A phenylalanine on a helix, close to a strand that can pair with a partner's backbone, is the landmark of the site we are looking at. It belongs to our target, a bacterial CinA family protein.

Here is the target sequence: MENTLGRLLIQKSLTIAVAESCTGGLIGHMITSVPGSSGYFMGGIISYSNQAKCGLLGVLPDTLRQYGAVSSKTAEEMAKGVREKFNTNIGVSVTGIAGPDGGSIEKPVGTVFMGIAADDKLLSLKYLFKGTREQVKQQAAEAAIENIRRYLNGDTFIPGI

And here is our starting minibinder, 63 residues long: HVFLVLGGGMNAEELFEFLKRFTDDEAEAQRLLDEYIATLSPEDAERFRNEPLDGPIRIPLRQ

Modelled complex:
């Protein structure tokens, strides 16, 4: 999947950056496993704290207060912020609750939001992944890579909730 | 608990130029570069002056 994404980015002469929270750097790890990925993957920020989300990614304090770090709005602001920080065509973000703790009735363990920011697009997607902490992280990272590919091809995103 | 990850493909000078733009602070950029180089083996540090190393570059950022 990451090899196919890389070929598409090269073909379209597009660059990406990622902002990761719950995936802990797994998205960047998977992308950089592809030889030559430095040609389209400019970098990313792994941020666990609200302070880092605000200070480095430009997430608004009011967004965090009003919606929390795991929310559509925070995912959108993280994607926009990382796109701007690395000056790329596309910014992608993931924020969520990998568990085993930290879930609630409204946002159970496995809740993950993804943001995609591009020229005139800013959107978010919501998922509920099942499994252990590591399985949630893996599913979230795979879905992020596949959704970038789908975005670039004009395909519908992976069905979420 | 903040990390900057770069895709690689940079030698030391190119990383420094990126860090200057990223931090908008040449002194901080120099500090981050020096800290990254200090994590490398002496052989890799010498190579990095002129050519990219394999794999991504990970740089811890201050809070």

Every structure and binding outcome here is computed, and none comes from an experiment.

At the start, the binder's first strand makes backbone hydrogen bonds with target Gly44 and Ile46, while binder Leu4, Leu6, Phe18 and Phe22 gather around that landmark, target Phe86. At each step, a script makes substitutions in the running best.

## Step 1: Position 9

We begin with G9N, at a loop glycine that grazes target Ser38. The predicted affinity conferred by G9N about equals that of the running best, so we keep the starting design. The asparagine also only grazes Ser38. Elsewhere, binder Gln63 picks up target Ala52, while binder Val5 lets go of target Ile46.

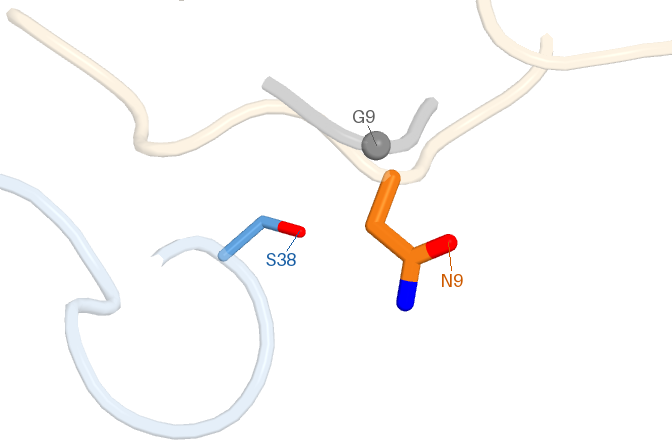
G9N beside target Ser38, with the old side chain gray, the new one orange and the target blue. Throughout, dashed lines are the polar contacts of just the one model drawn; some don't hold up in repeat predictions, and the text doesn't count them.

## Step 2: Positions 3 and 22

F3Y+F22E changes Phe3, which pairs with and leans on target Ile46, and helical Phe22, which lies against target Ile45, Lys85 and Phe86. With both in place, predicted binding is far weaker than for the running best. No reliable complex emerges. A charge against that largely greasy patch is a plausible cause, though the substitutions come together.

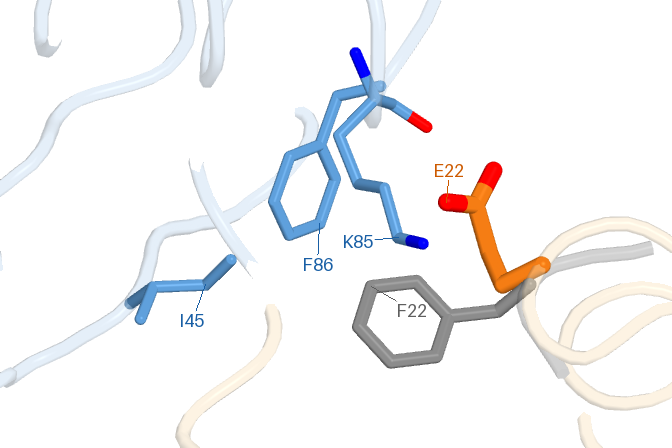
F22E laid onto the earlier pose, near target Ile45, Lys85 and Phe86.

## Step 3: Positions 1 and 9

H1M+G9R replaces His1, which brushes target Ile46, Ser47 and Tyr48, and Gly9, beside target Ser38. Under this pair, the computed affinity moves downward. The binder cannot be placed with confidence, and such faint original contacts do not explain the loss.

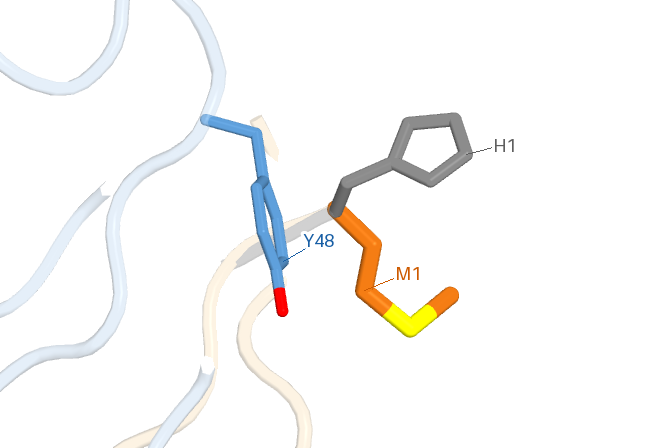
H1M beside target Tyr48.

## Step 4: Positions 5 and 6

V5L+L6T falls in the first strand, where Val5 bonds to the backbone of target Gly44 and touches Ile46, and binder Leu6 meets target Phe86. For predicted binding, the pair is severely detrimental. The binder's placement becomes uncertain. Leucine favors strands less than valine does, and threonine offers less hydrophobic surface than leucine, so either could contribute.

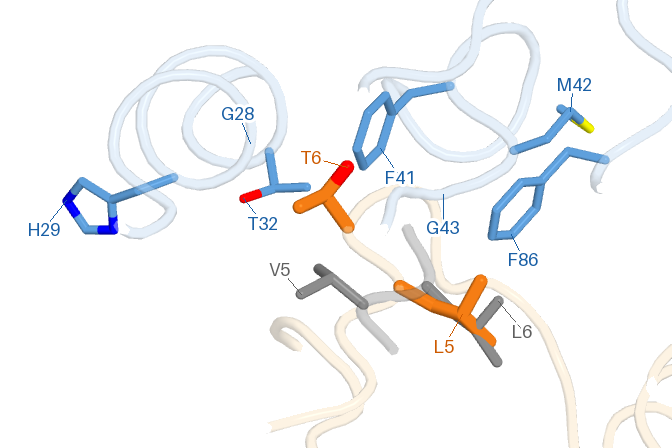
V5L+L6T laid onto the earlier pose, with target Gly28, Thr32, Phe41 and Phe86.

## Step 5: Positions 9 and 22

G9I+F22L revisits the glycine near target Ser38 and the ring against target Ile45, Lys85 and Phe86. What happens to modelled binding is that it goes down. We have no trustworthy structure to inspect, so we cannot tell whether the bulkier loop or the smaller helix residue is responsible.

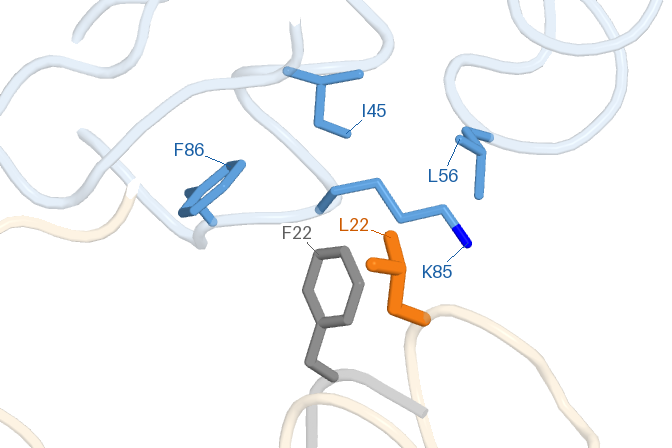
F22L among target Ile45, Leu56, Lys85 and Phe86.

## Step 6: Positions 3 and 22

F3I+F22I removes the ring on target Ile46 and the ring on target Ile45, Lys85 and Phe86. Once it is made, the binder is expected to grip about as tightly as the running best, which stays unchanged. Binder Ile3 keeps both the backbone bond and the packing, while Ile22 retains only target Lys85. Apparently neither ring is essential here.

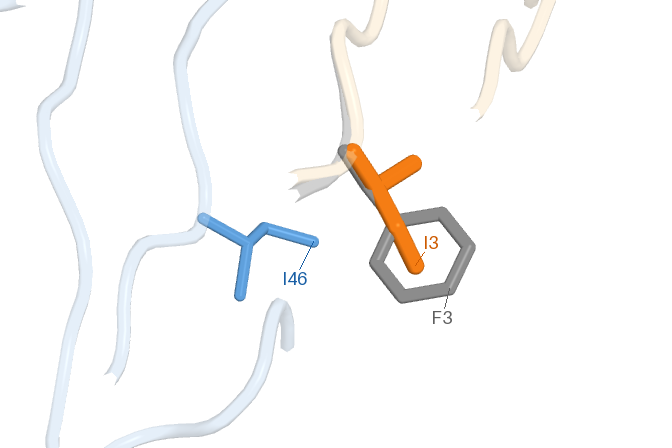
F3I beside target Ile46.

## Step 7: Positions 2 and 56

V2F+P56S alters Val2, which rests on target Ala52 and Leu56, and the loop residue Pro56, which rests on target Thr32. The predicted affinity trails that of the running best by a wide margin. No dependable pose is found. Crowding at position 2 and a loop loosened by losing proline are both possible.

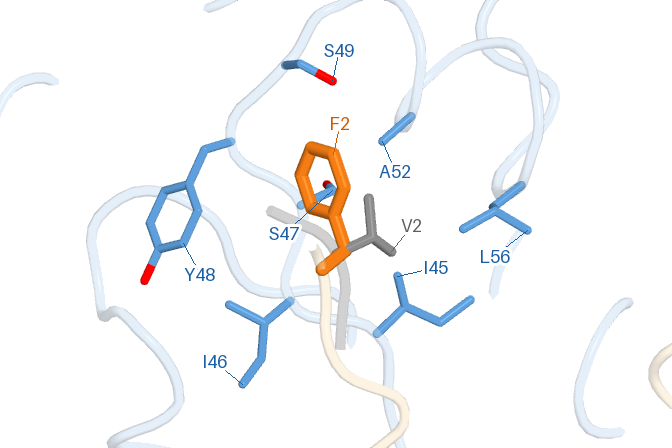
V2F laid onto the earlier pose, near target Ser47, Ala52 and Leu56.

## Step 8: Positions 2 and 56 again

V2I+P56S makes a smaller change against target Ala52 and Leu56, and again removes the proline from target Thr32. With these in place, computed binding is far weaker than for the running best. The pose is again uncertain. Suspicion falls on the shared P56S, although we have not seen it alone.

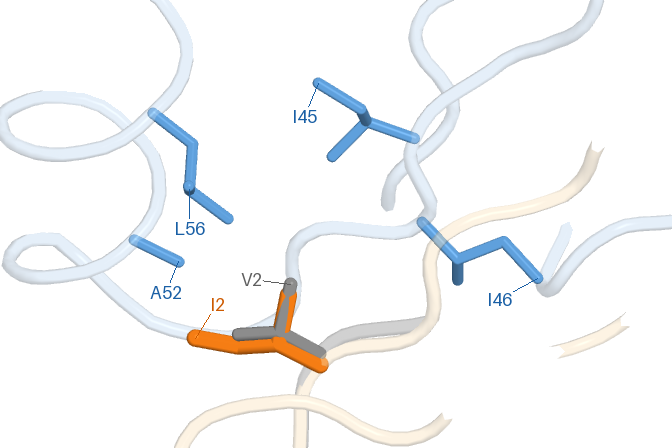
V2I with target Ile45, Ile46, Ala52 and Leu56.

## Step 9: Position 7

G7P sits just past the first strand, where glycine skims target Thr32, Ser38, Phe41, Met42 and Gly43. Under G7P, the predicted affinity moves upward, and we have a new running best. The proline settles against target Ser38, Phe41 and Met42. Its ring probably supplies packing surface that glycine lacks, while stiffening the loop.

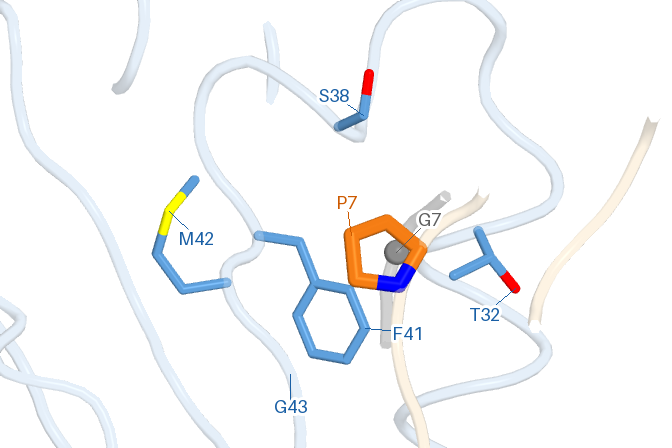
G7P with target Thr32, Ser38, Phe41, Met42 and Gly43.

## Step 10: Positions 2 and 58

Carrying Pro7 forward, we come to V2F+R58L. Binder Val2 contacts target Ala52 and Leu56, and Arg58, on the binder's second strand, just reaches target Gly24, Gly25 and Ile46. For modelled binding, the pair is detrimental. The phenylalanine adds target Ser47 to the old contacts, but the leucine finds no lasting partner. The contacts don't tell us which is to blame.

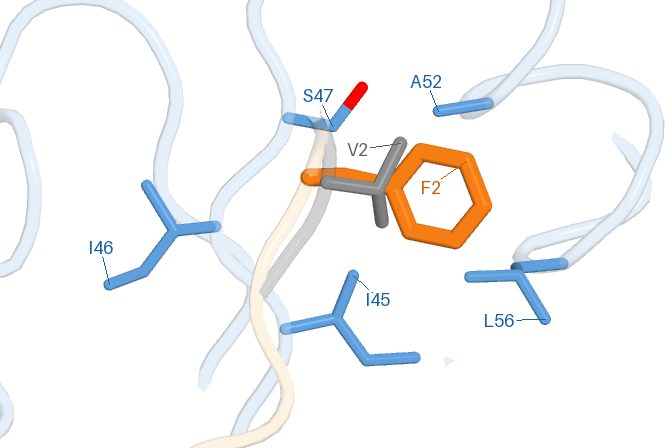
V2F near target Ser47, Ala52 and Leu56.

## Step 11: Positions 2, 4 and 6

V2I+L4Y+L6F enlarges one face of the first strand. Val2 touches target Ala52 and Leu56, Leu4 touches target Phe86, and Leu6 now only skims target Met42, Gly43 and Phe86. What happens to predicted binding is that it goes down.

Binder Ile2 loses target Leu56, and Tyr4 shifts to target Ile45 and Lys85. Binder Phe6 takes up target Phe86 as binder Phe18 loses it, which suggests that the larger side chains compete for room.

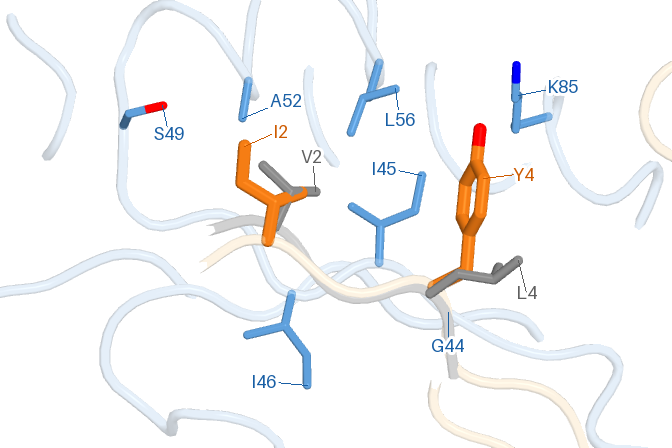
V2I+L4Y with target Ile45, Ala52, Leu56 and Lys85.

## Step 12: Positions 5 and 58

V5I+R58Y changes the valine that pairs with target Gly44 and touches Ile46, and the arginine that brushes target Gly24, Gly25 and Ile46. Once it is made, the binder is predicted to grip more tightly, and this becomes the running best. Ile5 keeps valine's interactions and adds packing against target Gly28 and Gly44, while Tyr58 lies on target Ile46. Isoleucine plausibly fills space over those glycines while keeping the branching that suits a strand, but either substitution could carry the gain.

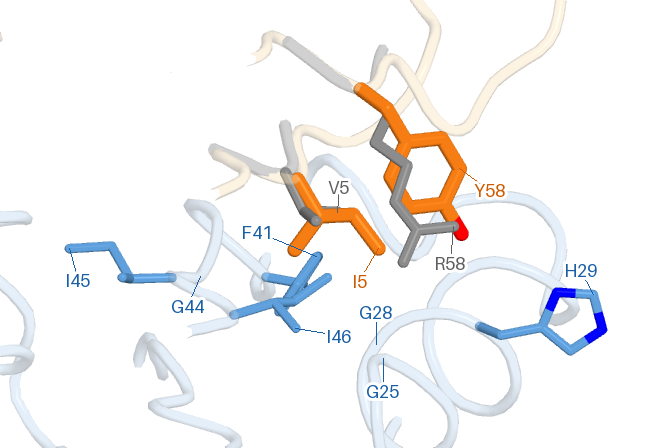
V5I+R58Y with target Gly28, Gly44 and Ile46.

## Step 13: Positions 32 and 60

L32A+P60R involves the binder's second helix and second strand, at residues with no consistent target contact. The computed affinity conferred by the pair exceeds that of the running best, so both are kept.

Neither new residue holds the target either. Elsewhere, binder Leu6 engages target Phe86, Pro7 engages target Met42, and Arg21 hydrogen bonds to the backbone of target Lys85. Meanwhile binder Leu4, Pro7 and Tyr58 lose their packing on target Phe86, Phe41 and Ile46, respectively. The fold may be adjusting, but the contacts offer no clear explanation.

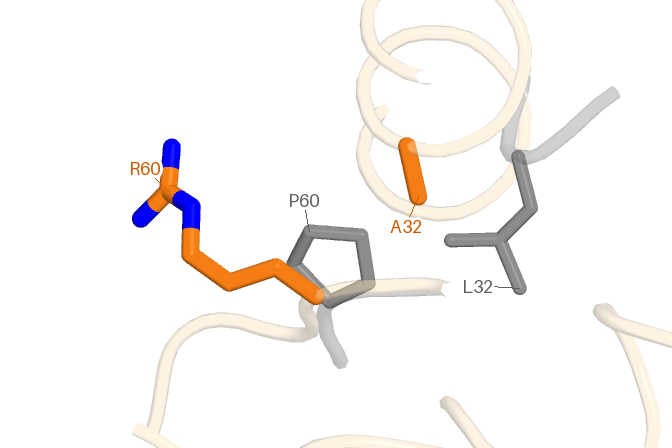
L32A+P60R, with no target residue close enough to draw.

## Step 14: Positions 3, 9 and 23

F3Y+G9N+T23V changes Phe3, paired with target Ile46, along with Gly9 and Thr23, neither now in steady contact. With these in place, predicted binding is stronger than for the running best, and all three go forward.

Tyr3 keeps the hold on target Ile46, Asn9 rests on target Ser38, and Val23 stays off the interface. Binder Ile5 gains target Thr32. Binder Phe22 gains target Ile45 and a backbone hydrogen bond to Lys85, as binder Arg21 loses its own. G9N alone was neutral in the starting design, and we cannot assign the credit here.

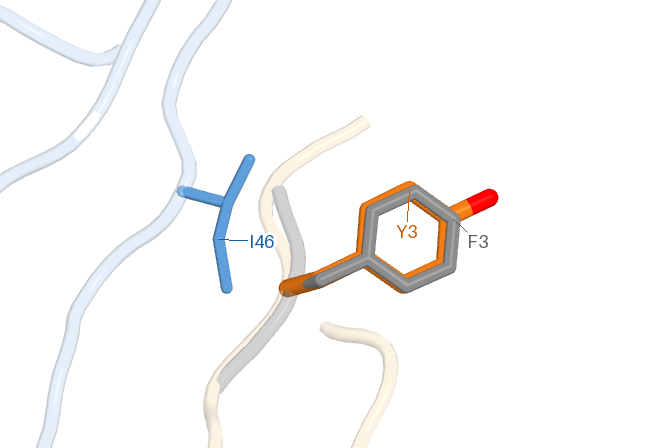
F3Y beside target Ile46.

## Step 15: Position 61

L61I swaps a second-strand leucine in glancing contact with target Leu56. Under L61I, the modelled affinity does not appreciably move, and the leucine stays. The isoleucine makes no persistent contact, so this edge of the interface probably contributes little.

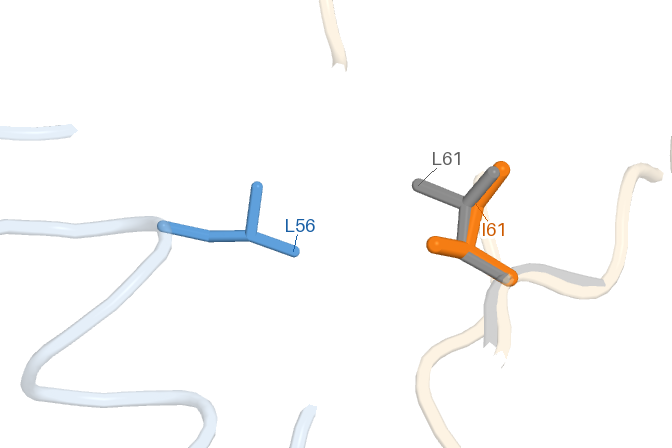
L61I near target Leu56.

## Step 16: Positions 7, 56 and 58

P7E+P56D+Y58H replaces the proline on target Ser38 and Met42, the proline on target Thr32, and the tyrosine that now grazes target His29. For predicted binding, the combination is strongly detrimental. No convincing complex is found. Trading two rigid rings for acidic side chains may both loosen the loops and put charge where there was packing.

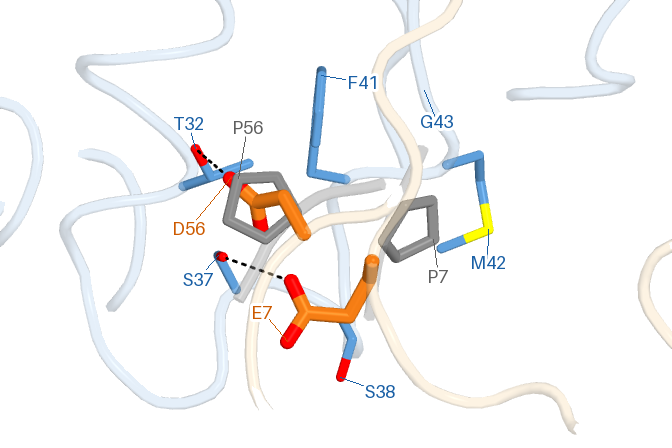
P7E+P56D with target Thr32, Ser38 and Met42.

## Step 17: Positions 6, 56 and 63

L6D+P56Q+Q63I changes Leu6 on target Phe86, Pro56 on target Thr32, and the terminal Gln63, which brushes target Gln51 and Ala52. What happens to computed binding is that it goes down steeply. The binder has no reliable placement. An aspartate facing an aromatic ring is a likely liability, and Pro56 is missing once more.

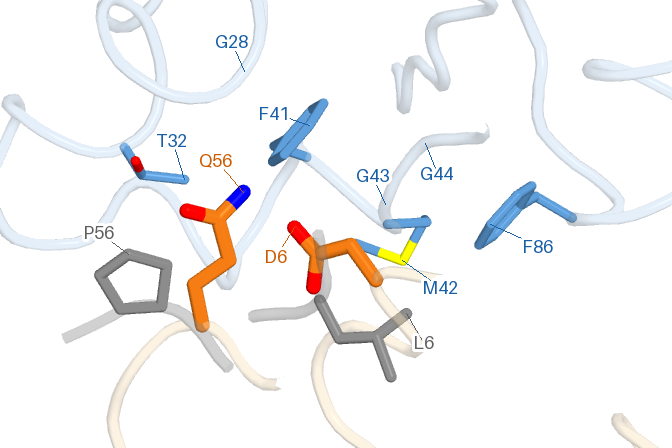
L6D+P56Q with target Thr32, Met42 and Phe86.

## Step 18: Positions 5 and 58

I5V+Y58F trims Ile5, which touches target Gly28, Thr32, Phe41, Gly44 and Ile46, and Tyr58, near target His29. Once it is made, the binder is expected to grip more loosely than the running best does. Val5 keeps the backbone bond but packs only against target Phe41 and Gly44, and Phe58 has no stable contact. This fits a space-filling role for isoleucine, though again the two positions change together.

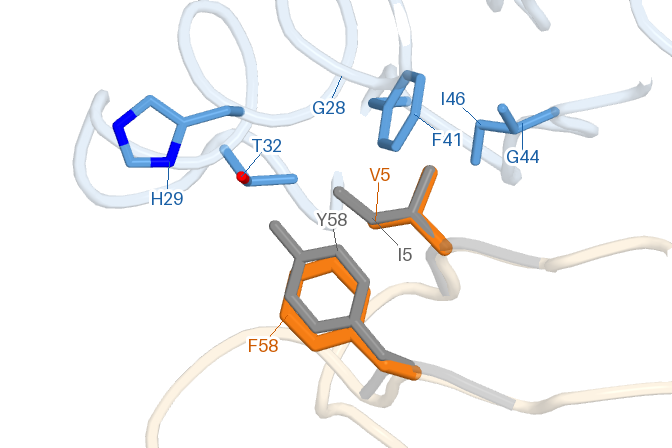
I5V+Y58F with target Gly28, His29, Thr32, Phe41, Gly44 and Ile46.

## Step 19: Positions 7 and 9

P7F+N9R changes the proline on target Ser38 and Met42 and the asparagine on target Ser38. The predicted affinity trails far behind that of the running best. Phe7 lies on target Thr32, Ser37 and Ser38, leaving Met42, and binder Arg9 merely skims target Ser38 and Gly39. The loop may need proline's compact, rigid shape, although the arginine could also be costly.

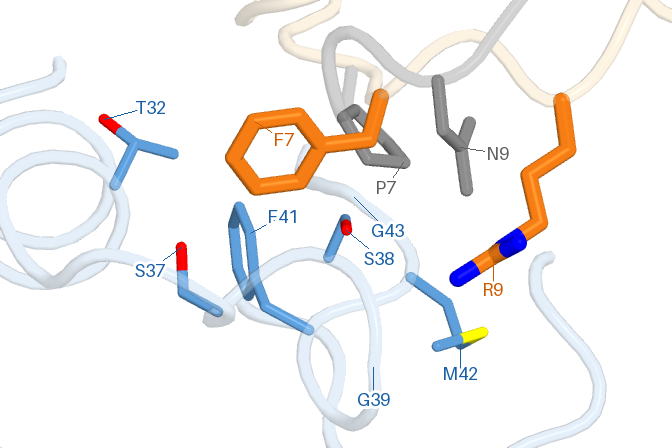
P7F+N9R with target Thr32, Ser37, Ser38, Gly39 and Met42.

## What this target wants

The overall best is the design from step 14, carrying F3Y+V5I+G7P+G9N+T23V+L32A+R58Y+P60R. Its interface is modelled with confidence, and it is predicted to bind far better than the start.

Here is its sequence: HVYLILPGNMNAEELFEFLKRFVDDEAEAQRALDEYIATLSPEDAERFRNEPLDGPIYIRLRQ

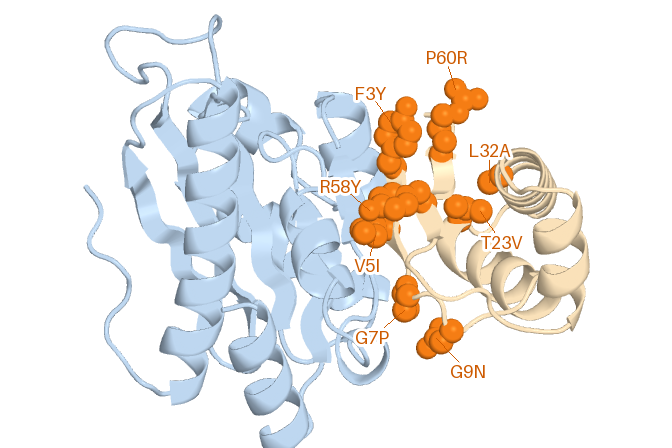
The whole final complex, with the target pale blue, the binder pale orange and the side chains that differ from the start as orange spheres.

The predictions favor a binder strand whose positions 3 and 5 pair with the backbone of target Ile46 and Gly44. Position 3 accepts phenylalanine, tyrosine or isoleucine. At position 5, the favored designs have isoleucine, spreading over target Gly28, Thr32, Phe41, Gly44 and Ile46. Just beyond the strand, proline at position 7, against target Ser38 and Met42, is the one gain we can trace to a single substitution, and asparagine fits nearby at position 9.

They also favor hydrophobic cover on either side: binder Leu6, Phe18 and Phe22 around target Phe86, Leu4 on target Ile45, Val2 on target Ala52 and Leu56, and Pro56 on target Thr32. Residues away from the interface can matter too, as L32A+P60R suggests.

What to avoid is less certain, because it rests on combined substitutions. Predicted binding falls in every design that replaces binder Pro7 or Pro56, puts a polar or charged side chain at position 6 or 22, or enlarges Val2 or its neighbors on that face of the strand.